Substitutions in an antibody Fv designed against a Pirellulaceae protein

The target was a carboxypeptidase regulatory-like domain-containing protein from Pirellulaceae.

Target sequence: MKNRFLVVLLFGSLLLVGCQGGDTEAVTGTVTLDGTPLPNAEIVFTPEEGGRPGSAITNDSGKYDLRYTVDKPGAPAGKYTVVIRTGTSKLGSDGSEVKVPEVVPAKYNRKTELTAEIIDGRTNQFDFDLKSSN

Starting Fv, numbered sequentially along each chain: VH: EVQLVQSGAEVKKPGSSVKVSCKASGYSFTSDYISWVRQAPGQGLEWMGEIWPLLDTTYYAQKFQGRVTITADESTSTAYMELSSLRSEDTAVYYCARGLQVRLGILYWGQGTLVTVSS VL: NFMLTQPHSVSESPGKTVTISCTRSSGSITENSVQWYQQRPGSAPTTVIYRYDKRRSGVPDRFSGSIDSSSNSASLTISGLKTEDEADYYCQSYDDSLIEWVFGGGTKLTVL

Predicted structure:
Amino acid sequence: MKNRFLVVLLFGSLLLVGCQGGDTEAVTGTVTLDGTPLPNAEIVFTPEEGGRPGSAITNDSGKYDLRYTVDKPGAPAGKYTVVIRTGTSKLGSDGSEVKVPEVVPAKYNRKTELTAEIIDGRTNQFDFDLKSSN
Amino acid sequence: EVQLVQSGAEVKKPGSSVKVSCKASGYSFTSDYISWVRQAPGQGLEWMGEIWPLLDTTYYAQKFQGRVTITADESTSTAYMELSSLRSEDTAVYYCARGLQVRLGILYWGQGTLVTVSS
Amino acid sequence: NFMLTQPHSVSESPGKTVTISCTRSSGSITENSVQWYQQRPGSAPTTVIYRYDKRRSGVPDRFSGSIDSSSNSASLTISGLKTEDEADYYCQSYDDSLIEWVFGGGTKLTVL
């Protein structure tokens, strides 16, 4: 959001580095719960300075590739609050909603303590080793 | 079944405020964004803003910035939209709507709340 | 920021096919997903298409969505038109620069 509002100043915004593929950085990683890969978990990177979050769903190996939009991978550089959860609604192949139980403790979602900083021009890999207790 | 049930129609005077409620059921309230969309009589749909109740993260359309406040109460599974400094052109049906995640548009709509602003 | 332009109205006979366009004024239509909503008179909208071309549960397969990057547009196509398809139709996409959702102006479909 602040970067979008700095575009209100507009000198250089049309020439901004990162307006295209450089606006977002690739972001990947893994999620485990108690040492076991956590599949089908939603991970959401919410920018601390405002703006559109990035999100992903972990695969069967607990791996994720962050998406900014359906068509645009990654997320802009900056600091993020991270939420990880399994109790989300999913759309099935027939377009109907499927409920999934929550197995991730609140300290990783509604009371999240997880953060990440995405840095332009670097590998942005964030692995989250979650514990079901405490 | 997922339901979004809104508060009843309201008649307001110019310069006042209105607060419309949207009670959600049939899903985990904090899991998804709740959007507010309005429609003036005979006009199209206009997005006003949204909230992600999980973190109380809000986004407002630039047109309504400073006049709209969107909140959520997890204990009652209810979202609220308050519009201040009402004018006659704010007469509209106000919808709450549920979208999945940040990537998807709306999948479920409330029944709408008519707000009439008249002197 | 951008606008989504739809024809104000379209009409066609039962059994025929209609296509409703949604043209993005600046930036690429492929930048963010497009949704389509149906609104019958006096009713709340309902979602018919999400993510360009995916049908919501309960939407007949005679409804389809598509995009055309050369015309910078998305389209809703309704084949085998029925009188119950008479409604207003809205497209929607996301504006990354404003951090907000944008609706098209709406199209009134009349089935004669």

All structures and effects on binding described here were computed, and would need to be confirmed by experiment.

(1) VL Y50R gave a far lower predicted affinity than the starting design, which remained the current lead. The framework residue VL Tyr50 had rested against target Leu91, whereas the arginine variant could not be placed reliably on the target. A flexible, charged side chain was probably a poor partner for this nonpolar strand residue.

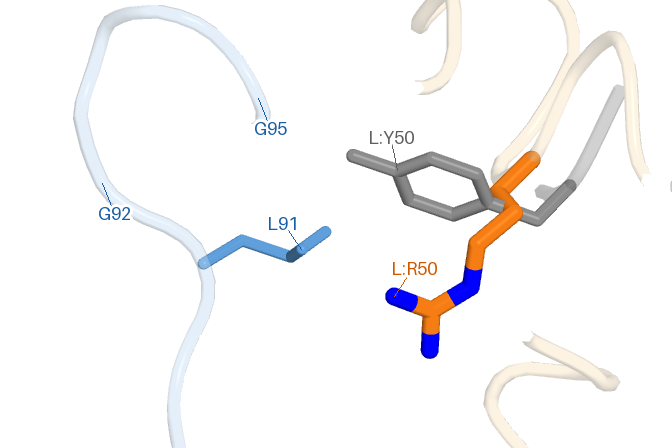
VL Y50R near target Leu91, Gly92 and Gly95, with the old side chain in gray, the new one in orange and target residues in blue. In every panel, a dashed line is a polar contact in that particular model; some don't hold up in repeat predictions, and the text doesn't count them.

(2) VH Y59F, in CDR-H2, scored far below the current lead. VH Tyr59 had lain against target Gly51 and hydrogen-bonded to its backbone, and with phenylalanine no dependable binding mode emerged. Because the substitution removed only the hydroxyl, that hydrogen bond appeared to be an important anchor on this target loop.

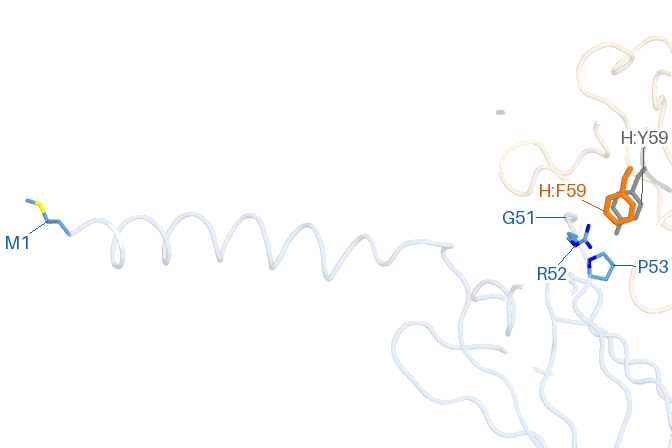
VH Y59F beside target Gly51, Arg52 and Pro53.

(3) With VL D96G, in CDR-L3, predicted affinity was far lower. VL Asp96 had only grazed target Arg52 and Thr69, yet its replacement left the arrangement of the complex uncertain. Such marginal contacts did not explain the drop. The negative charge may have complemented target Arg52, or glycine may have made the loop too flexible.

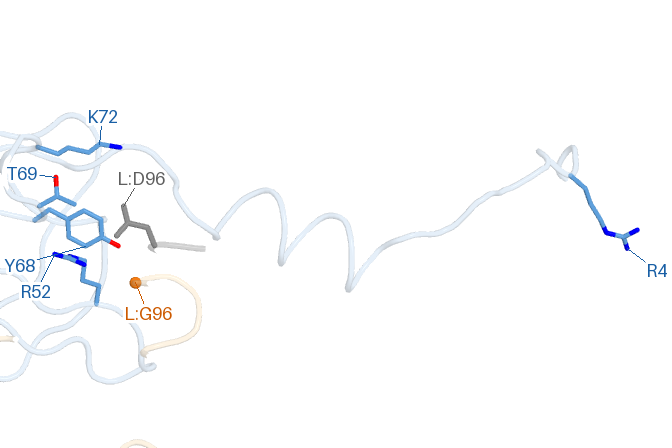
VL D96G with target Arg52, Tyr68, Thr69 and Lys72.

(4) The CDR-H3 variant VH L100V scored below the current lead. Valine still met target Leu91, as leucine had, but VH Trp52 lost its packing against target Val83 and Arg85. The shorter, branched side chain may have altered how VH was seated, at a cost elsewhere in the interface.

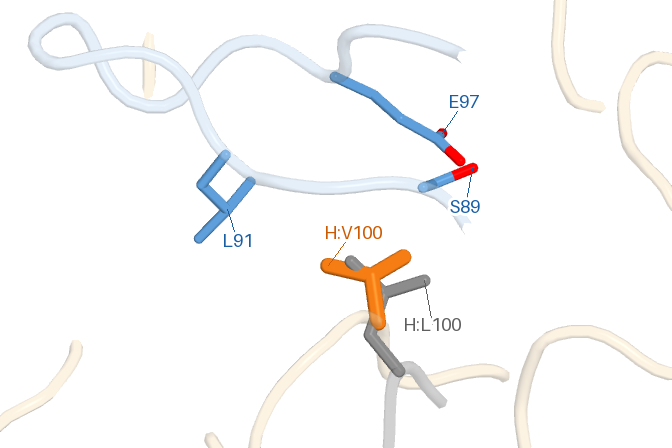
VH L100V with target Ser89, Leu91 and Glu97.

(5) VH R103Q, also in CDR-H3, left predicted affinity essentially unchanged and was not retained. The arginine had only brushed target Arg52, whereas glutamine packed against target Val70. VH Leu55 gained contact with target Val44, but VH Trp52 lost its packing with target Val44, Val83 and Arg85, so gains and losses may have cancelled.

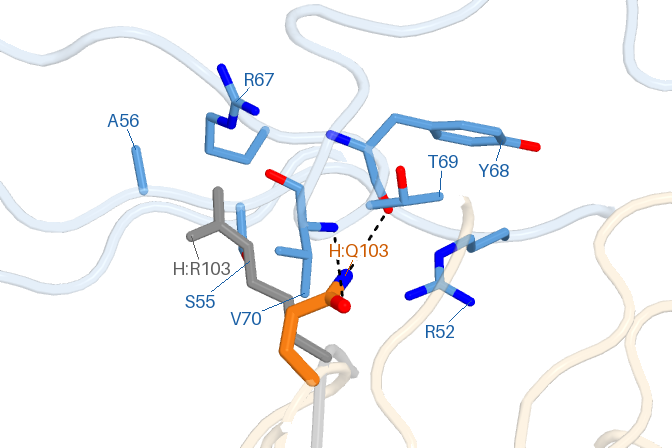
VH R103Q among target Arg52, Ser55, Arg67, Thr69 and Val70.

(6) Combining VH T57L/L107N with VL I99V lowered predicted affinity. In CDR-H2, VH Leu57 made fuller contact with target Thr46 than threonine had, and in CDR-L3, VL Val99 preserved the contact with target Gly51. In CDR-H3, however, VH Asn107 scarcely reached target Leu91, against which leucine had packed. Hydrogen bonds from VH Tyr108 to target Glu97 and from VL Ser57 to target Gly95 also disappeared. Reduced nonpolar cover for target Leu91 was a plausible cause, although no substitution was tested alone.

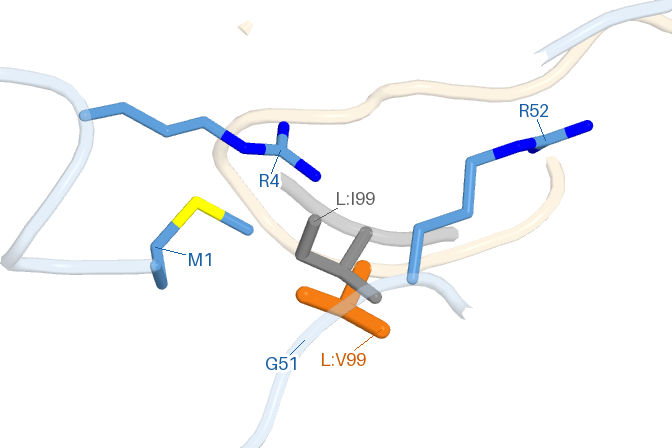
VL I99V near target Gly51 and Arg52.

(7) VH R103M with VL Y52D scored about level with the current lead and was set aside. Methionine lay against target Arg52, which arginine had hardly touched, while VH Trp52 lost its packing with target Val83. VL position 52, in CDR-L2, had no persistent target contact in either form. As with glutamine, removing the charge at VH position 103 brought no net benefit.

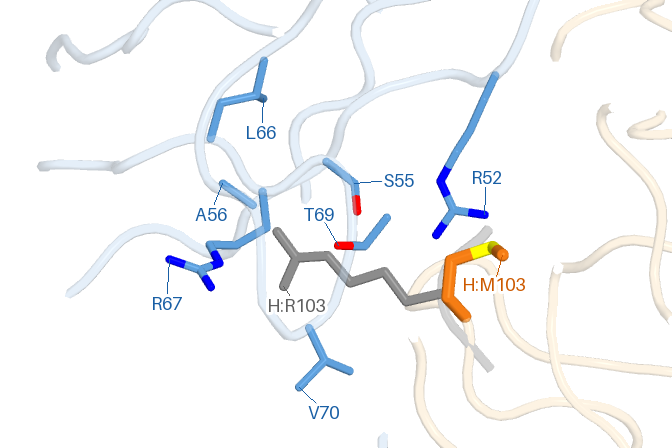
VH R103M among target Arg52, Ser55, Arg67, Thr69 and Val70.

(8) VL R51N/S97K made little difference to predicted affinity, and the starting design remained the current lead. These positions, in CDR-L2 and CDR-L3 respectively, did not consistently engage the target before or after, which probably explained their tolerance of altered charge. VL Asp96 gained packing against target Thr69 without evident advantage.

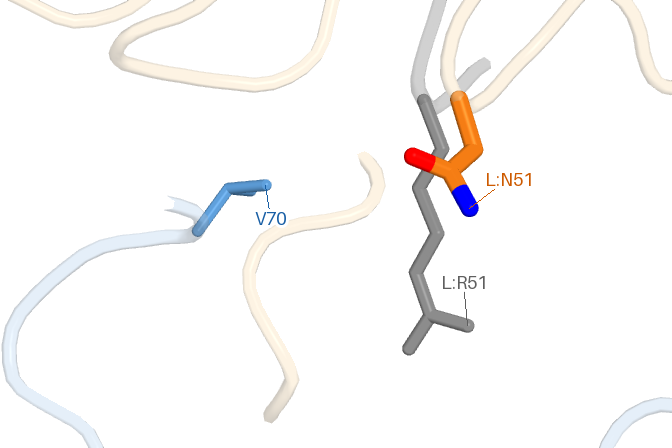
VL R51N shown with target Val70.

(9) VH V102M with VL Y50N/R56S scored on a par with the current lead and was not carried forward. The Fv shifted on the target, and in CDR-H3, VH Met102 met target Arg67, whereas valine had met target Pro53 and Ser55. The VL substitutions gave up the packing of VL Tyr50 against target Leu91 and the hydrogen bond from VL Arg56, in CDR-L2, to the backbone of target Gly95. VH Tyr108 also left target Glu97. New hydrogen bonds from VH Ser28 and Ser31 to target Ser89, with packing of VH Val2 against target Glu97, may have compensated. VL Tyr50 was thus dispensable in this altered arrangement.

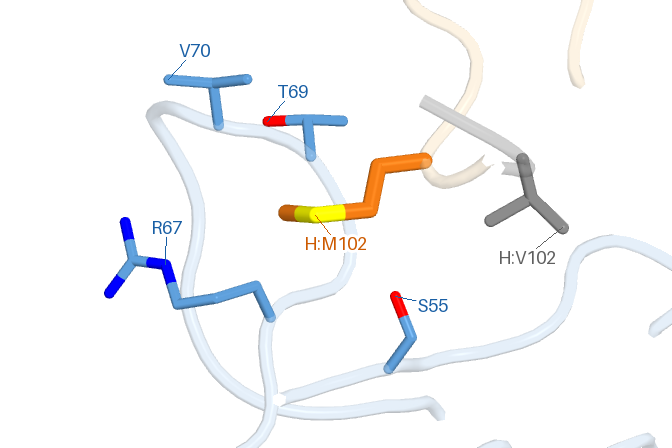
VH V102M with target Ser55, Arg67, Thr69 and Val70, the old binder superimposed on the new pose.

(10) VL S33Y, in CDR-L1, raised predicted affinity and became the current lead. Serine had barely reached target Val70, whereas tyrosine packed against it. The broad ring presumably covered this nonpolar loop residue well enough to outweigh the loss of packing between VL Asn32 and target Thr69.

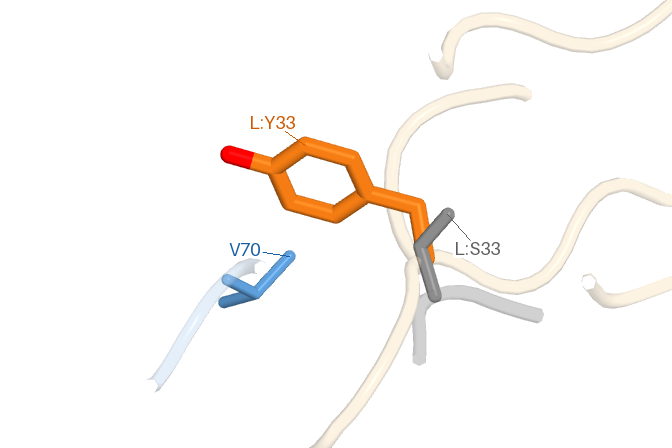
VL S33Y beside target Val70.

(11) Added to that design, VH S28D/T30G with VL E31T scored above the current lead and replaced it. In CDR-H1, VH Asp28 formed a salt bridge with target Arg110 where serine had made no lasting contact, while VH position 30 stayed peripheral. In CDR-L1, VL Thr31 kept the main-chain hydrogen bond with target Val70 but exchanged a hydrogen bond to target Thr69 for packing. VL Asp96 also gained packing there, while losing a salt bridge to target Arg52 present in the preceding lead. The new charge pair offered a reasonable explanation, but its contribution was not isolated.

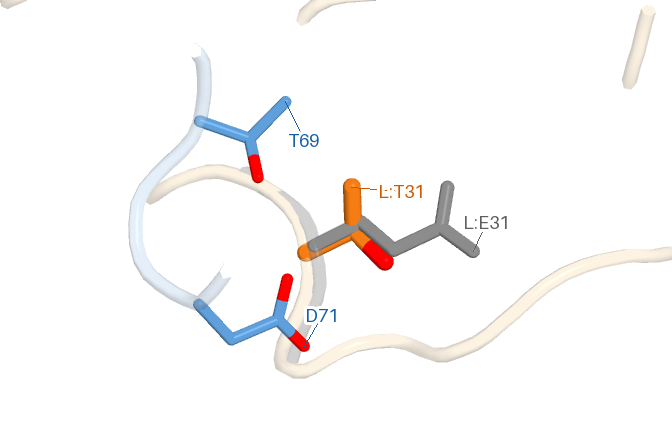
VL E31T beside target Thr69 and Asp71.

(12) Predicted affinity hardly moved with VL I99D, which was not kept. Isoleucine had packed against target Gly51, whereas aspartate only skirted target Gly51 and Arg52 and formed no salt bridge. VH Val102 gained packing with target Ser55, and VL Asp96 lost it with target Thr69. A large nonpolar residue therefore seemed unnecessary at this CDR-L3 position.

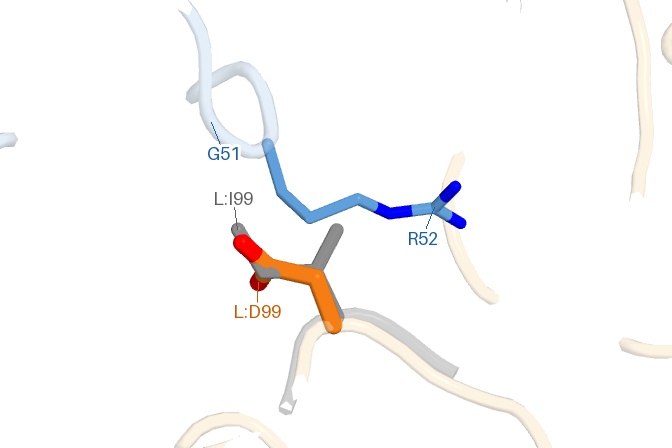
VL I99D near target Gly51 and Arg52.

(13) VH G26D with VL Y50R scored far below the current lead. In CDR-H1, the backbone hydrogen bond from VH Gly26 to target Lys99 was lost, and aspartate made no salt bridge in its place. VL Arg50 still reached target Leu91 but lacked the tyrosine's contact with target Gly95. VH Arg98 lost its bonds to target Ser89 and Glu97, and VH Leu100 its packing with target Leu91. New contacts from VH Gln101 and Val102 to target Glu42 evidently did not compensate. The first variant suggested that VL Arg50 was harmful, although VH Asp26 may have contributed.

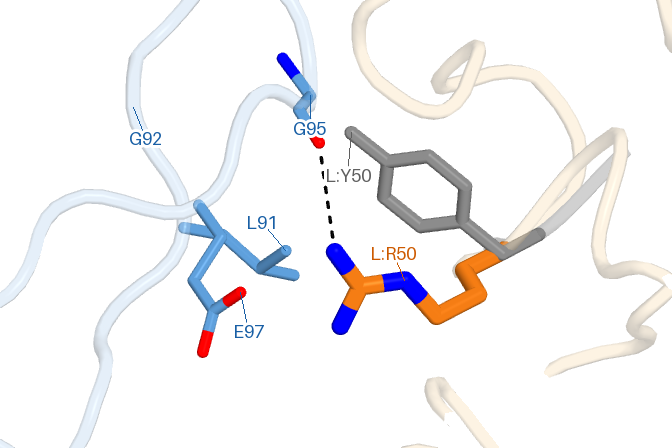
VL Y50R with target Leu91, Gly92, Gly95 and Glu97.

(14) VH R103H/Y108T, both in CDR-H3, gave a higher predicted affinity and was retained. In the current lead, VH Arg103 had pressed against target Arg52, bringing like charges together. Histidine, which is mostly neutral, hydrogen-bonded to it instead. VH Thr108 gave up the tyrosine's hydrogen bond and packing with target Glu97, but VL Arg56 gained a salt bridge to that residue, and VL Asn32 regained contact with target Thr69. Since glutamine and methionine had not helped in the starting design, the gain may have reflected the new polar contacts more than charge removal alone. Neither substitution could be credited separately.

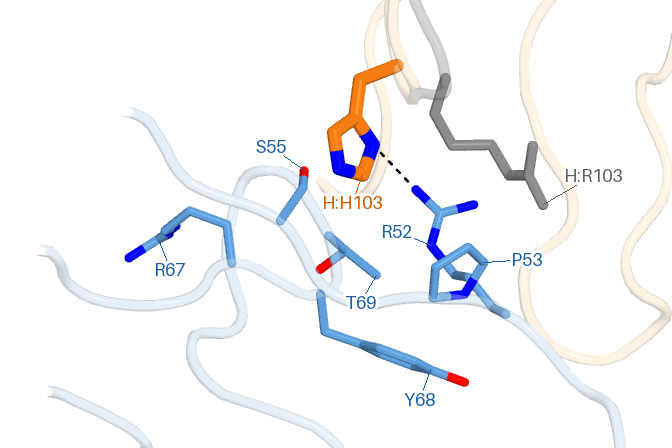
VH R103H among target Arg52, Pro53, Ser55, Arg67 and Thr69.

This last variant was the best of the series, with a predicted affinity far higher than that of the starting design and a confidently modelled interface. It carried VH S28D/T30G/R103H/Y108T and VL E31T/S33Y.

Final sequence: VH: EVQLVQSGAEVKKPGSSVKVSCKASGYDFGSDYISWVRQAPGQGLEWMGEIWPLLDTTYYAQKFQGRVTITADESTSTAYMELSSLRSEDTAVYYCARGLQVHLGILTWGQGTLVTVSS VL: NFMLTQPHSVSESPGKTVTISCTRSSGSITTNYVQWYQQRPGSAPTTVIYRYDKRRSGVPDRFSGSIDSSSNSASLTISGLKTEDEADYYCQSYDDSLIEWVFGGGTKLTVL

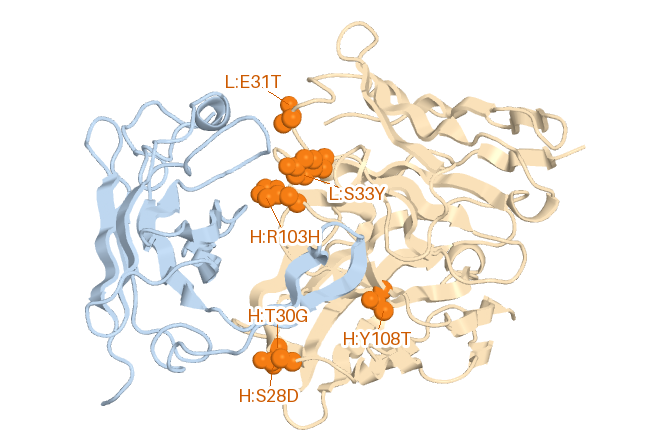
The final complex, with the target in pale blue, the Fv in pale orange and side chains that differ from the start as orange spheres.

Overall, the predictions favored substantial aromatic or aliphatic side chains over the target's nonpolar residues. VH Leu100, VH Leu107 and VL Tyr50 surrounded target Leu91, and VL Tyr33 covered target Val70. VH Trp52, Leu54 and Leu55 gathered around target Val83, although they were never varied. At the target loop from Gly51 to Pro53, the models favored the hydroxyl of VH Tyr59 and aspartate over glycine at VL position 96. Combined substitutions lent more tentative support to an acid at VH position 28 facing target Arg110, and to a neutral hydrogen-bonding residue at VH position 103 facing target Arg52. Target Glu97 was paired with the basic side chains of VH Arg98 and VL Arg56.

The predictions disfavored arginine at VL position 50, phenylalanine at VH position 59, glycine at VL position 96, valine at VH position 100 and, less certainly, asparagine at VH position 107. Changes of charge at VL positions 51, 52, 97 and 99 were tolerated, but they created no salt bridges and brought no predicted gain.